Designing a minibinder against a histidine kinase

The target, a histidine kinase from Alphaproteobacteria, or possibly one domain of it: MNDMVLIVEDELFVVLDLEDLVAEEGLGISAHCGTVAATMRTLDRERPQLAILDVRLPDGEVFPAADRLQEMEIPIIFHSGHANESDLRSRYPDAQICAKPSSPSRLRSAMRKAMAGNS

The starting binder, 72 residues long: HGYEEVPFDSLAPEDQAVVRALVDEFVRANEDEVAVPNERVRRFRAADGEILYLYVRLDPDGVTVRIFRRAQ

Computed backbone of the complex, before any changes:
Amino acid sequence: MNDMVLIVEDELFVVLDLEDLVAEEGLGISAHCGTVAATMRTLDRERPQLAILDVRLPDGEVFPAADRLQEMEIPIIFHSGHANESDLRSRYPDAQICAKPSSPSRLRSAMRKAMAGNS
Amino acid sequence: HGYEEVPFDSLAPEDQAVVRALVDEFVRANEDEVAVPNERVRRFRAADGEILYLYVRLDPDGVTVRIFRRAQ
């Protein structure tokens, strides 16, 4: 079992904010991917305990990675400024959706809920 | 955005050593895949207790290293 949190986000300062939240929640280590391609390569080698995903990335939308994470039964938190929330809920009924900007409190609550589902 | 870039040369020698080790580890783990950009952020506690963020990116053209701290 891997205790890694996967952060998929191409804006560096958003990644730094998320890294702090992961550390503050004591969720182990984190790994960062800025593209769909890098995310798919990471999933070939590792199984995260939780993934935090932006929807739009430089090489396309994150859905191939999200589909794979769902197949792997890995909890997903979508963290996106262009959230079509009803479409995301339809495609990923177990995922949580945090629209940008989300407060640190909202994101930490989402992380705790996702980790509780892993038990 | 709340972050400031920190020059590598301004770091204490102990922290420079940590950065070098993390960059070397990342490069060795990813050198076979330089055609697809790889990047990583590593959060660590500096010798003086401050939290620093190491950004590393490996491209076909080379390695980019940037270090940040929260702005005060």

The site on the target includes a helix bearing hydrophobic L12, F13, V15 and L16 beside acidic D17, E19 and D20. It continues across a strand containing H32 to a helix carrying basic R41 and R45. All structures and binding effects here are computed predictions, with no experimental measurement behind them. Each candidate adds mutations to the baseline, the best binder so far.

1. What happens with E39->Y and Y55->D, both in strands? E39 rests against target H32 and hydrogen-bonds to the target backbone at G34, while Y55 touches target L12. The candidate comes out far behind in the prediction. Y39 reaches target E9, H32, C33 and G34, and D55 stays against L12. A charge beside leucine may be costly, but neither mutation is tested alone.

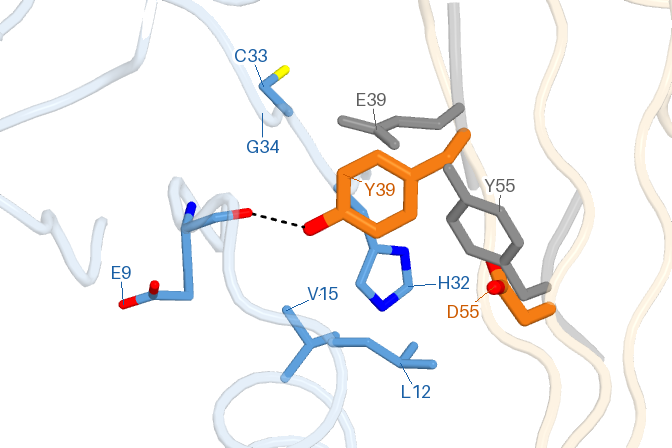
E39->Y and Y55->D near target E9, L12, H32 and G34, with old side chains gray, new ones orange and target residues blue. Dashes in these pictures mark polar contacts in a single prediction; some don't hold up in repeat predictions, and the text doesn't count them.

2. Suppose E39->D shortens that same glutamate, while R70->Y replaces a strand arginine salt-bridged to target D17 and D20? The pair is predicted to diminish binding. D39 keeps the bond to target G34 but leaves H32, and Y70 makes no lasting contact. Lost packing and lost charge pairing could both contribute.

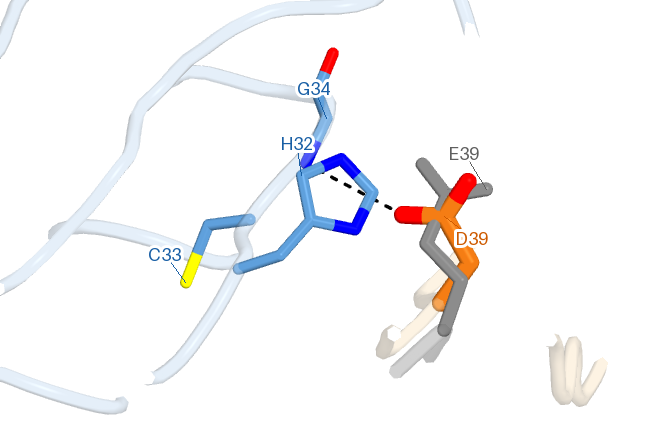
E39->D beside target H32, C33 and G34.

3. How do the neutral replacements E33->M and R43->Q fare? Loop residue E33 pairs with target R41 and R45, and strand residue R43 pairs with target D20 and touches A23. The prediction puts this candidate far behind. M33 only grazes the arginines, while Q43 hydrogen-bonds to target D20, probably a poor exchange for salt bridges.

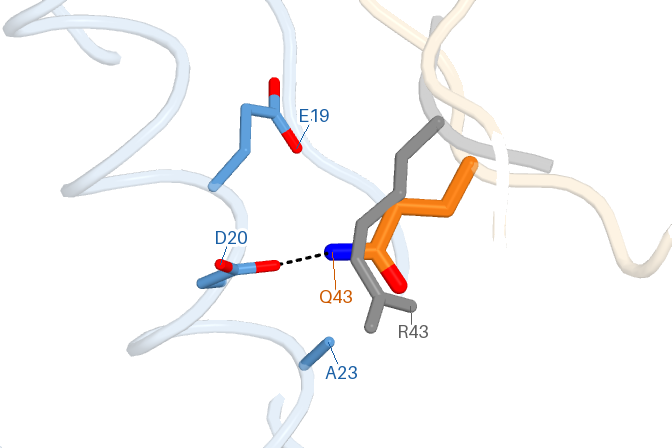
R43->Q beside target E19, D20 and A23.

4. What about P37->R, at a loop proline that brushes target A38, with R43->P, at the partner of target D20? Predicted binding diminishes sharply. R37 reaches target C33 and pairs with E46, but P43 disengages and binder R70 loses its bridge to target D17. Proline lacks both a charge and a backbone NH, so it may also distort the strand.

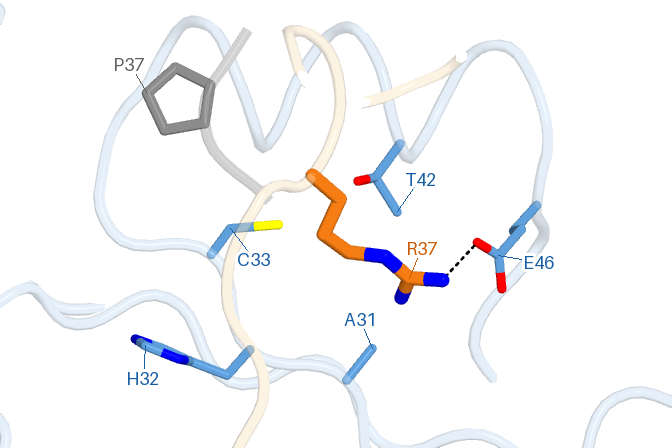
P37->R near target C33 and E46, with the old binder laid onto the new pose.

5. What do smaller side chains do, as in E33->S and V41->A? E33 meets the target's arginines, and strand residue V41 nestles against target V15, L16 and E19. This candidate comes out behind in the prediction. S33 has no stable partner and A41 only skims the surface, suggesting that neither reaches far enough.

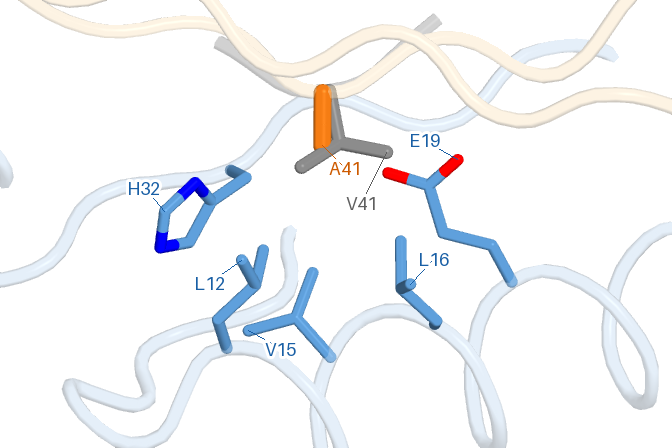
V41->A facing target V15, L16 and E19.

6. Where does combining H1->Q, R43->P and Y55->D lead? Terminal H1 lightly touches target F13, R43 meets target D20 and A23, and Y55 meets target L12. The mutations are predicted to diminish binding greatly. No reliable bound arrangement emerges, so contacts cannot explain the result, though R43->P and Y55->D each appear in an earlier large setback.

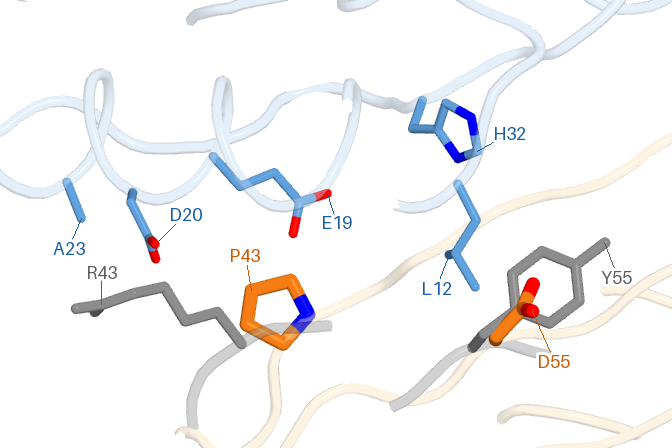
R43->P and Y55->D with target L12, D20 and A23.

7. What follows from D32->G in a loop and E50->R in a strand, where neither old residue holds on to the target? The candidate comes out ahead in the prediction and becomes the baseline. The new residues make no lasting contact either, leaving the gain unexplained. Altered loop flexibility or a less negative binder might contribute.

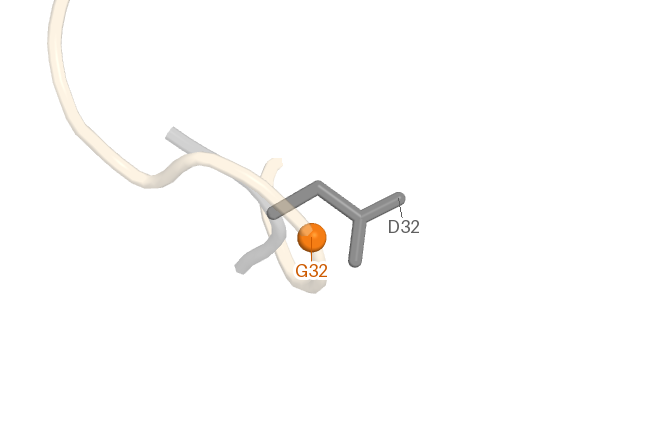
D32->G, with the old binder laid onto the new pose and no target residue near enough to draw.

8. In this baseline, neither loop residue E33 nor strand residue N38 engages the target steadily, so what do E33->D and N38->H bring? They are predicted to boost binding, and both are kept. D33 salt-bridges to target R45, while H38 lies against target R41 and hydrogen-bonds to it. The backbones of binder V36 and P37 also bond to that arginine. A better match to the basic patch likely explains the joint gain.

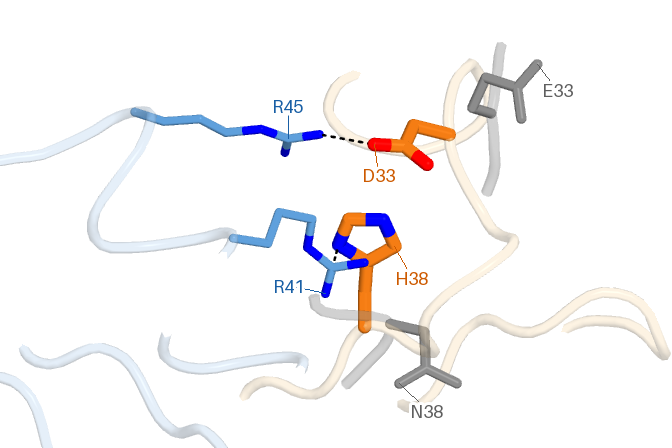
E33->D and N38->H beside target R41 and R45.

9. How does the binder respond to E25->A, R40->W and A46->G? Helix residue E25 and strand residue A46 lack regular target partners, and strand residue R40 now just brushes target S30, A31 and H32. The trio comes out behind in the prediction. W40 grazes target H32 and the others remain unengaged, so the contacts reveal little about why.

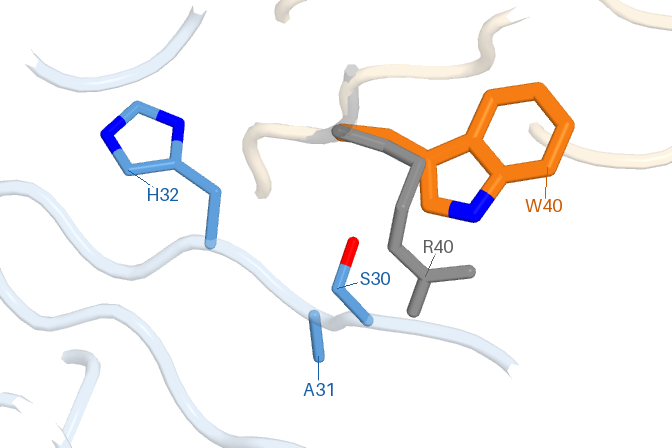
R40->W near target S30, A31 and H32.

10. What if E25->A and R40->W come instead with R20->Q, at another helix position outside the interface? This candidate falls far behind in the prediction. None of the new residues holds the target, and binder D33 loses its bridge to target R45, which hints at an indirect disturbance.

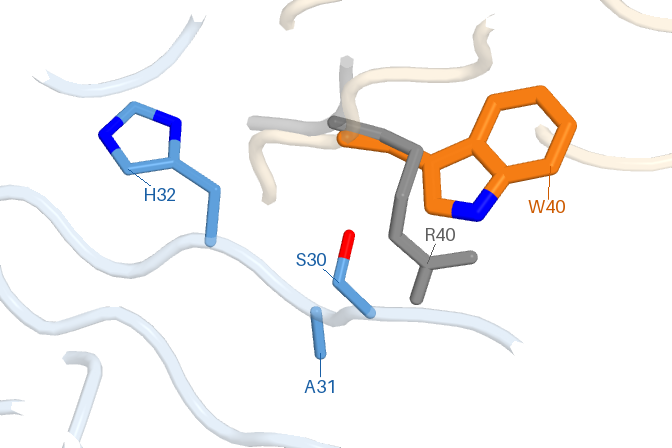
R40->W with target S30, A31 and H32 alongside.

11. And R20->Q with R40->W, leaving binder E25 in place? Predicted binding again diminishes greatly, so the setback does not require E25->A. Q20 has no steady partner and W40 scarcely meets target H32. The arginines might support the binder's fold or charge balance, but the contacts cannot settle this.

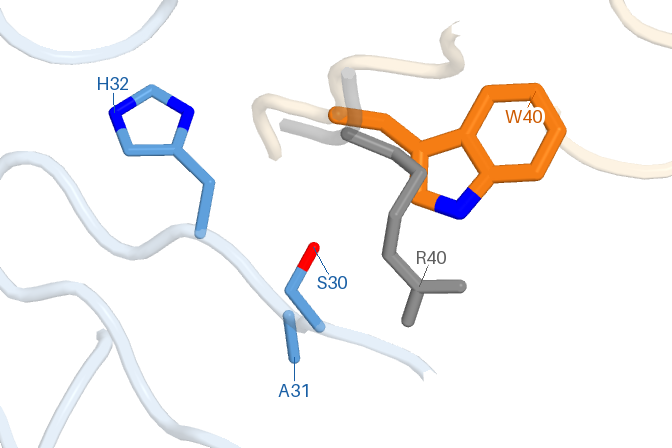
Target S30, A31 and H32 beside the binder's R40->W.

12. What comes of H1->V and Y3->W? H1 now rests on target F13, while strand residue Y3 covers target F13, L16 and D17, hydrogen-bonding to both the side chain and backbone of D17. The pair is predicted to diminish binding. V1 disengages, and W3 keeps much of the packing but loses the backbone bond. Bridges from binder D33 and R43 also disappear, perhaps because the larger ring shifts the fit.

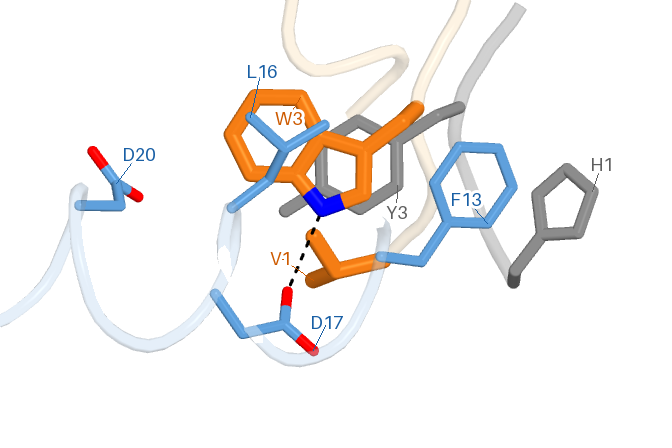
Y3->W and H1->V near target F13, L16, D17 and D20.

13. How about the strand mutations Y53->W and F68->Q? Y53 touches target L16 and hydrogen-bonds to D20, and F68 lies across target L12, F13 and L16. The candidate lands far behind in the prediction, without a trustworthy bound structure to inspect. Plausibly, glutamine covers the hydrophobic patch poorly, or tryptophan cannot stand in for the tyrosine hydroxyl.

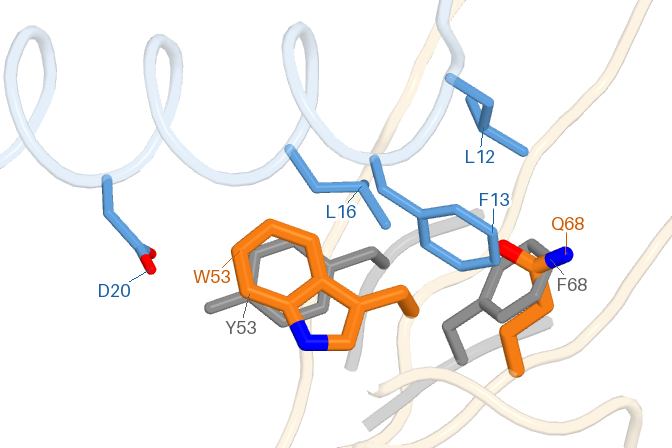
Y53->W and F68->Q with target L12, F13, L16 and D20.

14. Which way do V36->A and R43->S move things? Loop residue V36 contacts target A37, A38 and R41, and R43 pairs with target D20. Together they are predicted to diminish binding substantially. A36 hardly reaches target R41, and S43 hydrogen-bonds to target E19 instead. Binder P37, H38 and R70 lose contacts too, suggesting a looser hold on both charged patches.

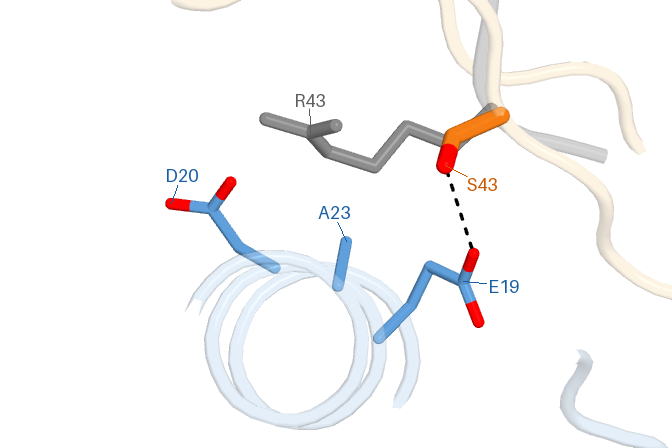
R43->S beside target E19, D20 and A23.

15. What happens when E25->A and A46->G accompany the helix mutation L22->R, all at positions lacking steady target partners? This candidate comes out ahead in the prediction, and all three enter the baseline. They still make no lasting contact, but binder R42 now bonds to the backbone of target S30, and binder R43 leans on target E19. The benefit is presumably indirect. It also casts suspicion on R40->W in candidate 9, although L22->R could be masking a cost of the shared mutations.

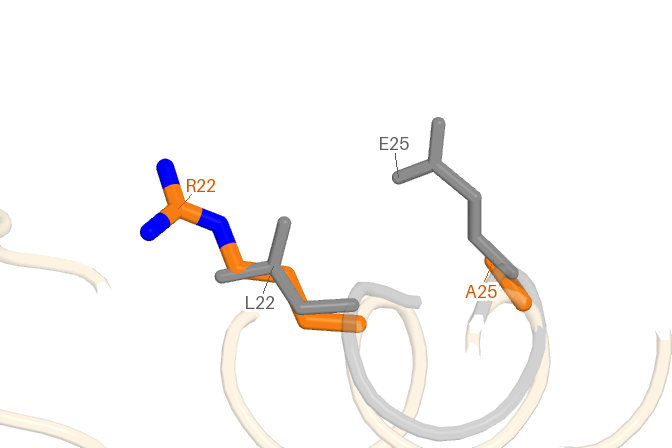
L22->R and E25->A, with no target residue near enough to draw.

16. What is the effect of Y3->A and Y55->F? Y3 spans target F13, L16 and D17, and Y55 sits against target L12. The prediction leaves the pair far behind. F55 preserves its contact, whereas A3 loses the hydrogen bonds and most packing, and binder V41 parts from target L16. Removing the ring at position 3 seems the likelier cause, though it is not isolated.

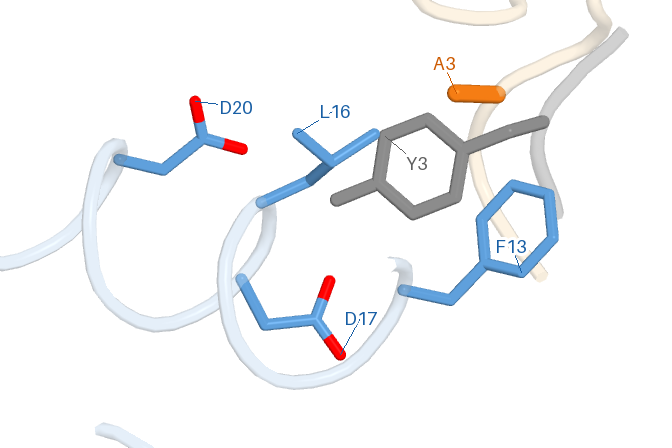
Y3->A facing target F13, L16, D17 and D20.

Candidate 15 is the best overall, far ahead of the start in the prediction and with a confidently modelled interface. It carries D32->G, E50->R, E33->D, N38->H, L22->R, E25->A and A46->G.

Its sequence: HGYEEVPFDSLAPEDQAVVRARVDAFVRANEGDVAVPHERVRRFRGADGRILYLYVRLDPDGVTVRIFRRAQ

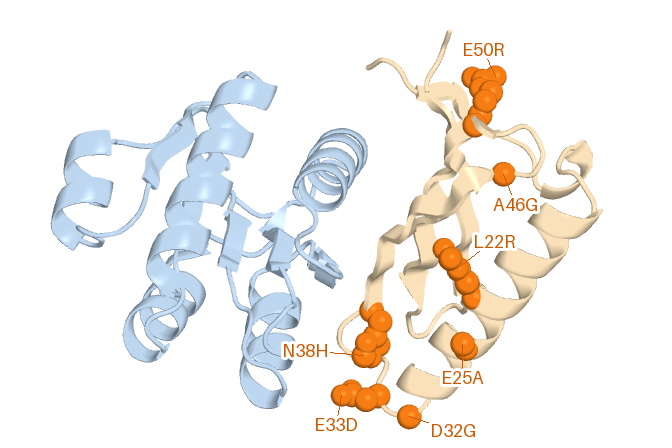
The final complex, with the target pale blue, the binder pale orange and side chains that differ from the start as orange spheres.

So what does this target want? The predictions favor covering its hydrophobic helix face with the binder's aromatic Y3, Y53, Y55 and F68 and branched V41, with Y3 and Y53 also hydrogen-bonding to the neighboring aspartates. They favor binder arginines at 43 and 70 for that acidic patch, and glutamate at 39 against the target's strand. At the basic patch, they favor binder D33 opposite target R45, with binder H38 and the backbone of V36 and P37 around target R41.

They disfavor combinations that shrink the hydrophobic side chains or make them polar, remove the interface arginines, or put tryptophan at binder positions 3, 40 or 53. A less negative surface outside the interface may help. Because every candidate changes several residues, each single-position preference remains an inference.